User: The target is a MarR family DNA-binding transcriptional regulator from Nocardioidaceae, possibly just one domain of it: MGTTAVTTTTVPAPDRTSHADALPPSLVDRLSALQRRAARGAAEALAADGCTLDQWRLLRALGDGEGHTMGELSEVLALPAATLTRVTDALADAALVYRRQAGEDRRRVRVHLARVGRRRLEVLEAVVAAHEQALLADPRWRADLDELHGLSRPPGSRAQGT

The starting design is an 86-residue minibinder: SPQEEANEELLHDAETFSSVTKVFIMHLQKAGRPPTPEERAAIRATIAQLREDKRQLEAATTAPEAQAAVREIDRLVRILEELLAL

Computed backbone of the complex, before any changes:
Amino acid sequence: MGTTAVTTTTVPAPDRTSHADALPPSLVDRLSALQRRAARGAAEALAADGCTLDQWRLLRALGDGEGHTMGELSEVLALPAATLTRVTDALADAALVYRRQAGEDRRRVRVHLARVGRRRLEVLEAVVAAHEQALLADPRWRADLDELHGLSRPPGSRAQGT
Amino acid sequence: SPQEEANEELLHDAETFSSVTKVFIMHLQKAGRPPTPEERAAIRATIAQLREDKRQLEAATTAPEAQAAVREIDRLVRILEELLAL
């Protein structure tokens, strides 16, 4: 049913004994590996429709129907400014997004999703959803996800049994 | 116009299904083995839906976008038929 109250776990004290031998699975390493596998497959699926992963992510970020500044998009997407500019330019060249500047302040330039961009995003959302469904059904992915799930649980909370 | 809106939705739905079909094909090809019986049933259902989308598009409009969508459908059906032959 509900989980127990969130525990405030103290930071483990450094261990004087070396632990450099065969290491247990690392949550950080597993998350990174799972992210790369999922992203590569999504990028591959999107590429069949002439779209990059970063382009889809930018379109998706604009899907709320609001205009966003480049600074906001850079932070939300965790993309360097140069990369974001290149992606935004490609989408604008395809008429999927447009820039609008309010007044003279260029930092107030907002990127907006065009109507054609909205329709494009709908297709790409279906593409990524189909990839994710297939990924979750893959026994190899399910095994990797189950291992990650086991690592993400606090000690002593693991269920006994199957 | 209502007719133009209906044609646009038909095209959008067909293009969306074709795009999702490409993902299905990608995963079937990556499996590295012939399709299972369940996958074969899904391939046949996908072909049937693609052919229905083609019929609807051809009946509704001759716009260049619809003709391109029909050509893509034909290509996807051929690929799916090849997968069934494995």

Where do they meet?

Expert: Every structure and effect on binding described here comes from computation, not experiment. The binder's first helix lies across target helices. In the middle, binder Val20 and Val23 cover a largely nonpolar patch of target Ala126, Val127, Ala130 and His131. Binder Ser19 and Lys22 engage target Asp49. At one end, binder Glu9 and His12 meet target Arg119; at the other, binder Met26, His27 and Lys30 sit among target Glu44, Ala45, His131 and Ala134.

User: With the best design so far as the parent, what is the expected affinity change for the binder's His12 to Thr variant?

Expert: A large decrease. His12 rests against target Arg119 and hydrogen bonds to target Glu122, whereas the variant cannot be placed reliably. Threonine is probably too short to do either job.

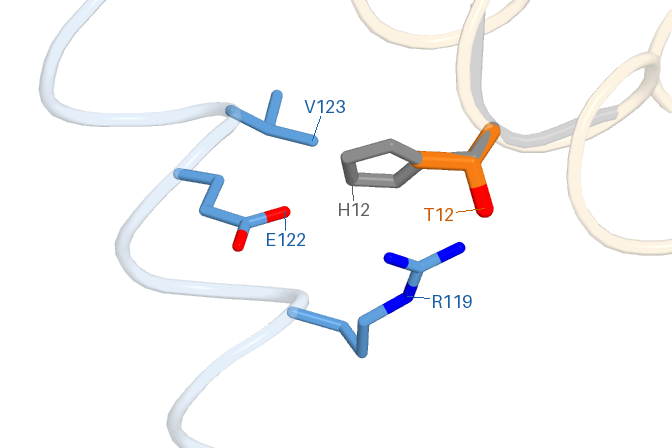
His12 to Thr, overlaid on the parent's pose, with the old side chain gray, the new one orange, and target Arg119, Glu122 and Val123 blue. The close-ups each come from a single predicted structure, whose polar contacts are dashed; the discussion ignores those that don't recur across predictions.

User: How is predicted binding affected by Lys22 to Leu?

Expert: Very negatively. Lys22 forms a salt bridge with target Asp49 and a hydrogen bond to the backbone of target Ala48. Leucine can make neither, which may be why no dependable pose emerges.

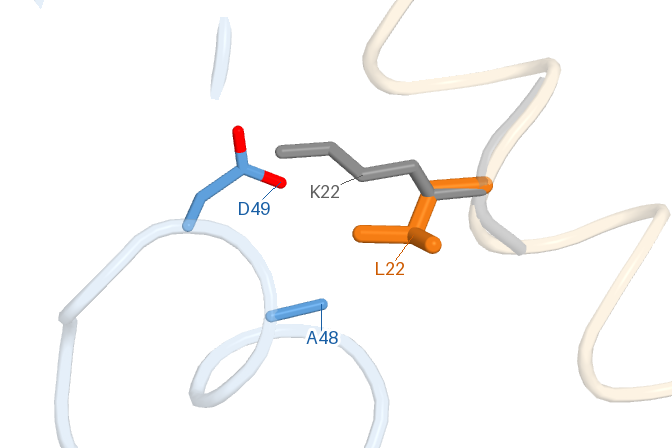
Lys22 to Leu, overlaid on the parent's pose, beside target Ala48 and Asp49.

User: True or false: relative to the parent, Met26 to His is predicted to favor binding.

Expert: False; it is predicted to disfavor binding strongly. Met26 lies against target Glu44 and Ala45, while the variant's placement is uncertain. A flexible, nonpolar chain presumably fits this surface better than a rigid ring.

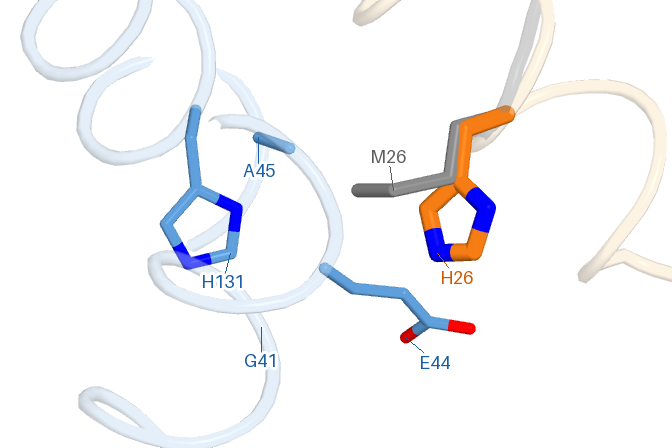
Met26 to His, overlaid on the parent's pose, with target Gly41, Glu44, Ala45 and His131.

User: Say what His27 to Met does to the modelled interaction.

Expert: It loosens the modelled interaction. Methionine keeps the contact with target Ala134 but loses histidine's hydrogen bond to target His131, suggesting that the polar contact matters here.

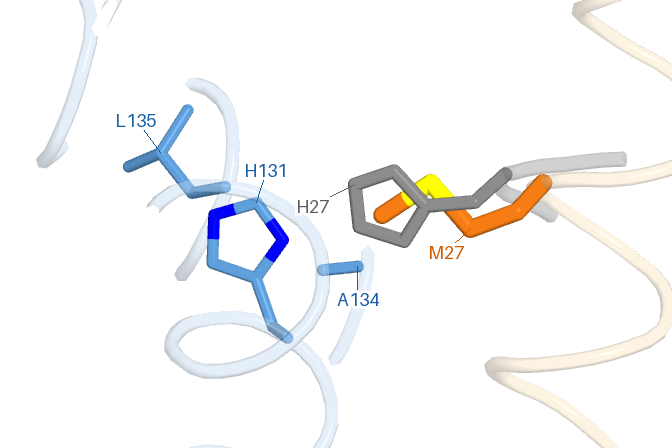
His27 to Met, with target His131, Ala134 and Leu135.

User: What affinity change is expected for Asp13 to Asn?

Expert: An increase, so this variant becomes the parent. Neither side chain holds a steady contact with the target, so direct contacts don't explain the gain.

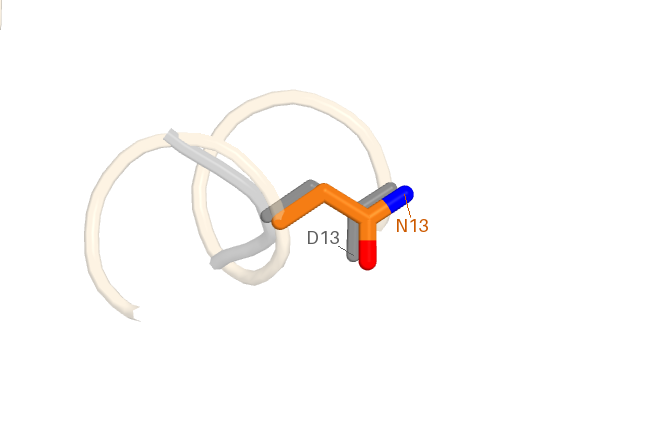
Asp13 to Asn, with no target residue close enough to show.

User: How does Glu9 to Tyr affect computed binding?

Expert: Negatively. Glu9 pairs with target Arg119, while uncharged tyrosine finds no lasting partner. The parent's salt bridge from binder Glu8 to target Arg115 also goes, as does the hydrogen bond from binder Lys22 to target Ala48. These target arginines seem to prefer acidic neighbors.

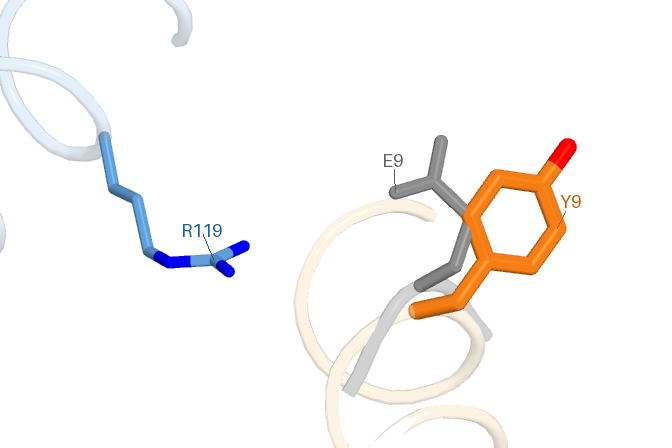
Glu9 to Tyr, with target Arg119.

User: True or false: Thr16 to Phe would improve predicted binding.

Expert: False; predicted binding is far weaker. Thr16 only grazes target Val123 and Ala126. Phenylalanine settles against Ala126, but binder Glu8 loses its salt bridge to target Arg115, and binder His12 its packing against target Glu122. The ring may be too bulky to let the helix seat properly.

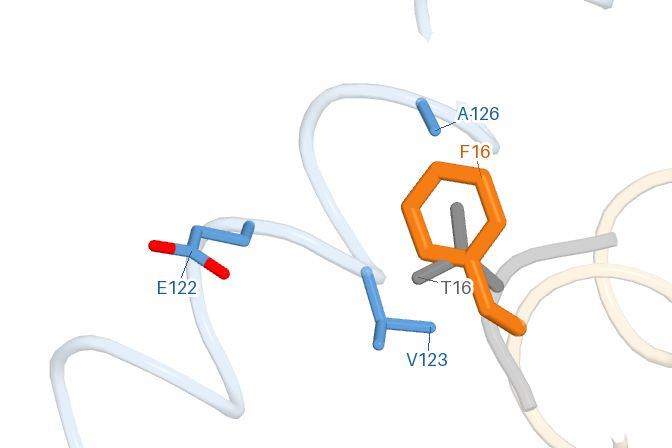
Thr16 to Phe, with target Glu122, Val123 and Ala126.

User: Say what Lys22 to Asp does to the interaction.

Expert: It is predicted to loosen it. The binder adopts a different pose, and aspartate replaces lysine's links to target Ala48 and Asp49 with no stable contact. As with leucine, losing the positively charged amine is the likely cause.

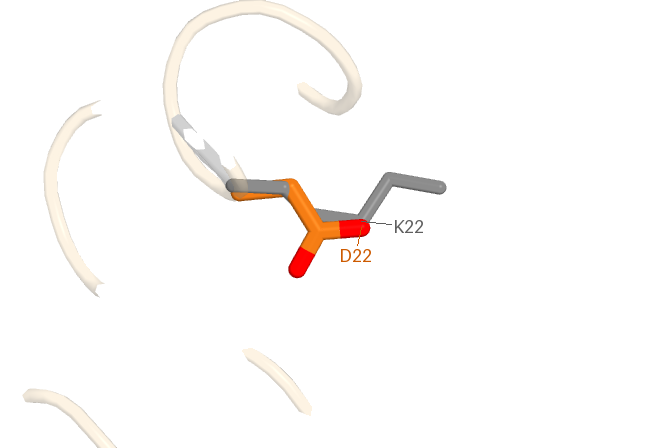
Lys22 to Asp, with the parent overlaid on the new pose and no target residue near enough to draw.

User: What is the expected affinity change for Met26 to Trp?

Expert: A decrease. Tryptophan still touches target Glu44 and adds a hydrogen bond to it, but the contact with target Ala45 disappears, along with binder Lys30's salt bridge to Glu44. Again, a ring appears to fit less well than methionine.

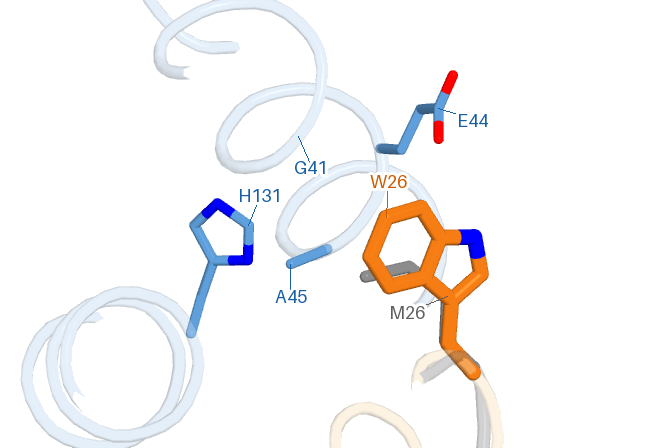
Met26 to Trp, with target Gly41, Glu44, Ala45 and His131.

User: How is modelled binding affected by His12 to Arg?

Expert: Very negatively. Histidine's packing against target Arg119 and Glu122 and its hydrogen bond to Glu122 give way to a positive charge close to Arg119. Repulsion probably contributes, though the threonine result suggests that losing histidine's fit is costly in itself.

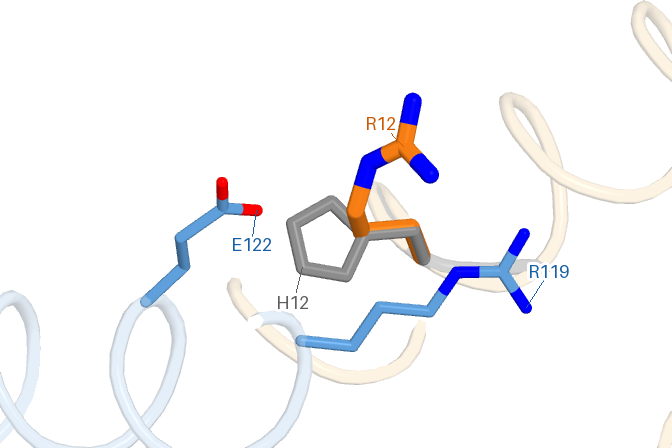
His12 to Arg, with the parent overlaid on the new pose, beside target Arg119 and Glu122.

User: True or false: Val23 to Leu is expected to favor binding.

Expert: False; it is expected to disfavor binding greatly. Val23 nestles against target Val127, Ala130 and His131, and the variant has no trustworthy pose. Both residues are nonpolar, so leucine's extra length or different branching is the likely problem.

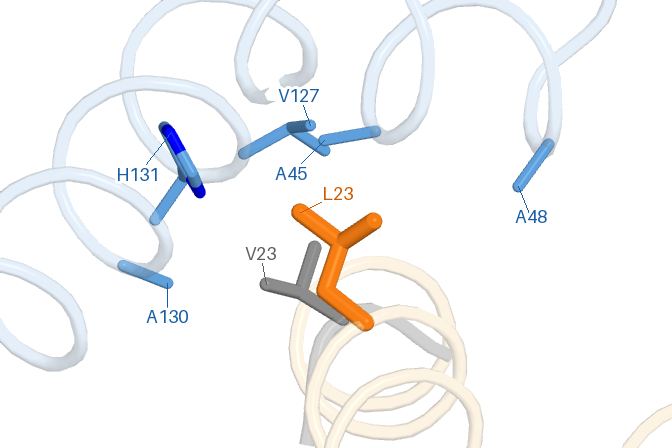
Val23 to Leu, overlaid on the parent's pose, with target Ala45, Ala48, Val127, Ala130 and His131.

User: Say what Val20 to Ser does to the interaction.

Expert: It loosens the predicted interaction severely. Val20 covers target Ala126, whereas the variant has no clear docking position. Small, polar serine is probably a poor partner for alanine's methyl group.

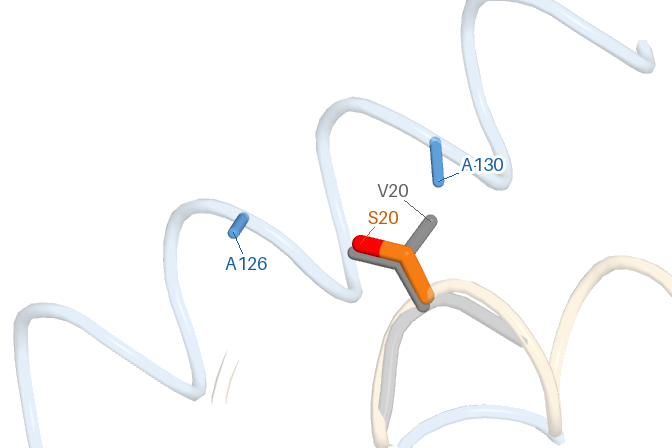
Val20 to Ser, overlaid on the parent's pose, with target Ala126 and Ala130.

User: What is the expected affinity change for Gln29 to Arg?

Expert: An increase, and Arg29 joins Asn13 in the parent. Neither glutamine nor arginine touches the target consistently. Added positive charge might suit the target's acidic residues at a distance, but the contacts offer no explanation.

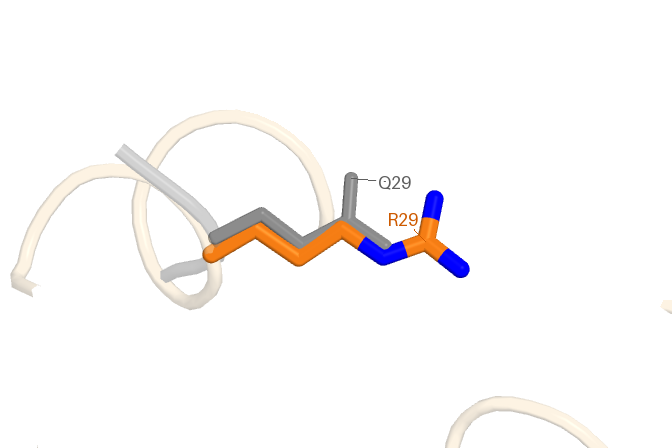
Gln29 to Arg, with no target residue close enough to show.

User: How is predicted binding affected by Glu15 to Ile?

Expert: Positively, so this substitution is carried forward too. Glu15 has no regular partner on the target, while isoleucine rests against target Val123. It plausibly extends the interface's nonpolar center.

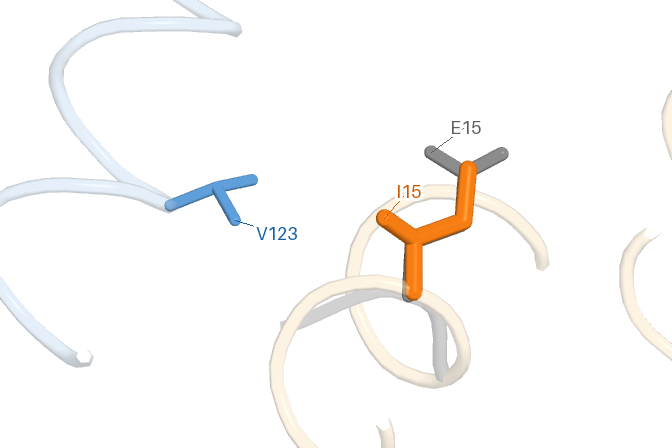
Glu15 to Ile, with target Val123.

User: True or false: Glu65 to Pro would favor computed binding.

Expert: False; computed binding is about the same, and the parent keeps Glu65. The position is in the binder's third helix, where neither residue makes a sustained target contact.

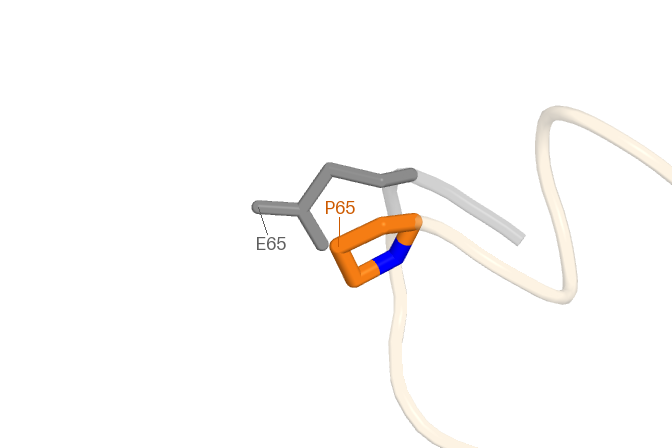
Glu65 to Pro, with no target residue near enough to draw.

User: Which design comes out best overall?

Expert: The one combining Asp13 to Asn, Glu15 to Ile and Gln29 to Arg: SPQEEANEELLHNAITFSSVTKVFIMHLRKAGRPPTPEERAAIRATIAQLREDKRQLEAATTAPEAQAAVREIDRLVRILEELLAL

It is predicted to bind far better than the starting design, and its interface is modelled with confidence.

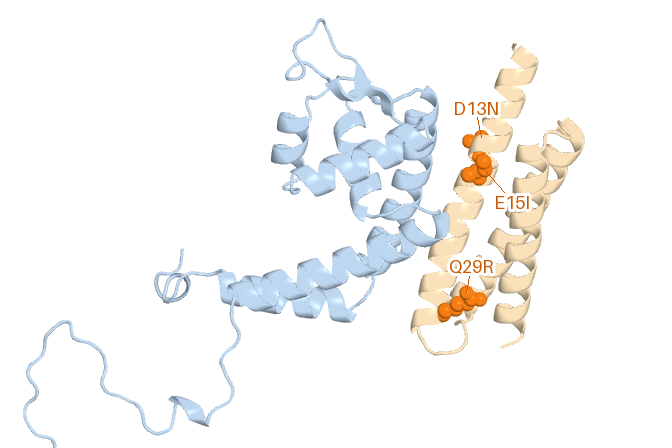
The whole final complex, with the target pale blue, the binder pale orange, and binder Asn13, Ile15 and Arg29 as orange spheres.

User: What does this target want from a binder?

Expert: The predictions favor one helix with a closely fitted nonpolar center: Ile15 on target Val123, Val20 on target Ala126, compact Val23 against target Val127, Ala130 and His131, and flexible Met26 over target Glu44 and Ala45.

Around that center, they favor matched charges, with binder Glu8 and Glu9 facing target Arg115 and Arg119, and binder Lys22 and Lys30 facing target Asp49 and Glu44. Binder His12, Ser19 and His27 supply hydrogen bonds to target Glu122, Asp49 and His131, respectively. The roles of binder Glu8, Ser19 and Lys30 rest on modelled contacts alone, since no variant changes them. Binder Asn13 and Arg29 are also favored, despite lacking steady contacts.

The predictions disfavor extra bulk at binder positions 16 and 23, rings at 26, a small polar residue at 20, a positive charge beside target Arg119, and substitutions that give up the salt bridges or hydrogen bonds at binder positions 9, 12, 22 and 27.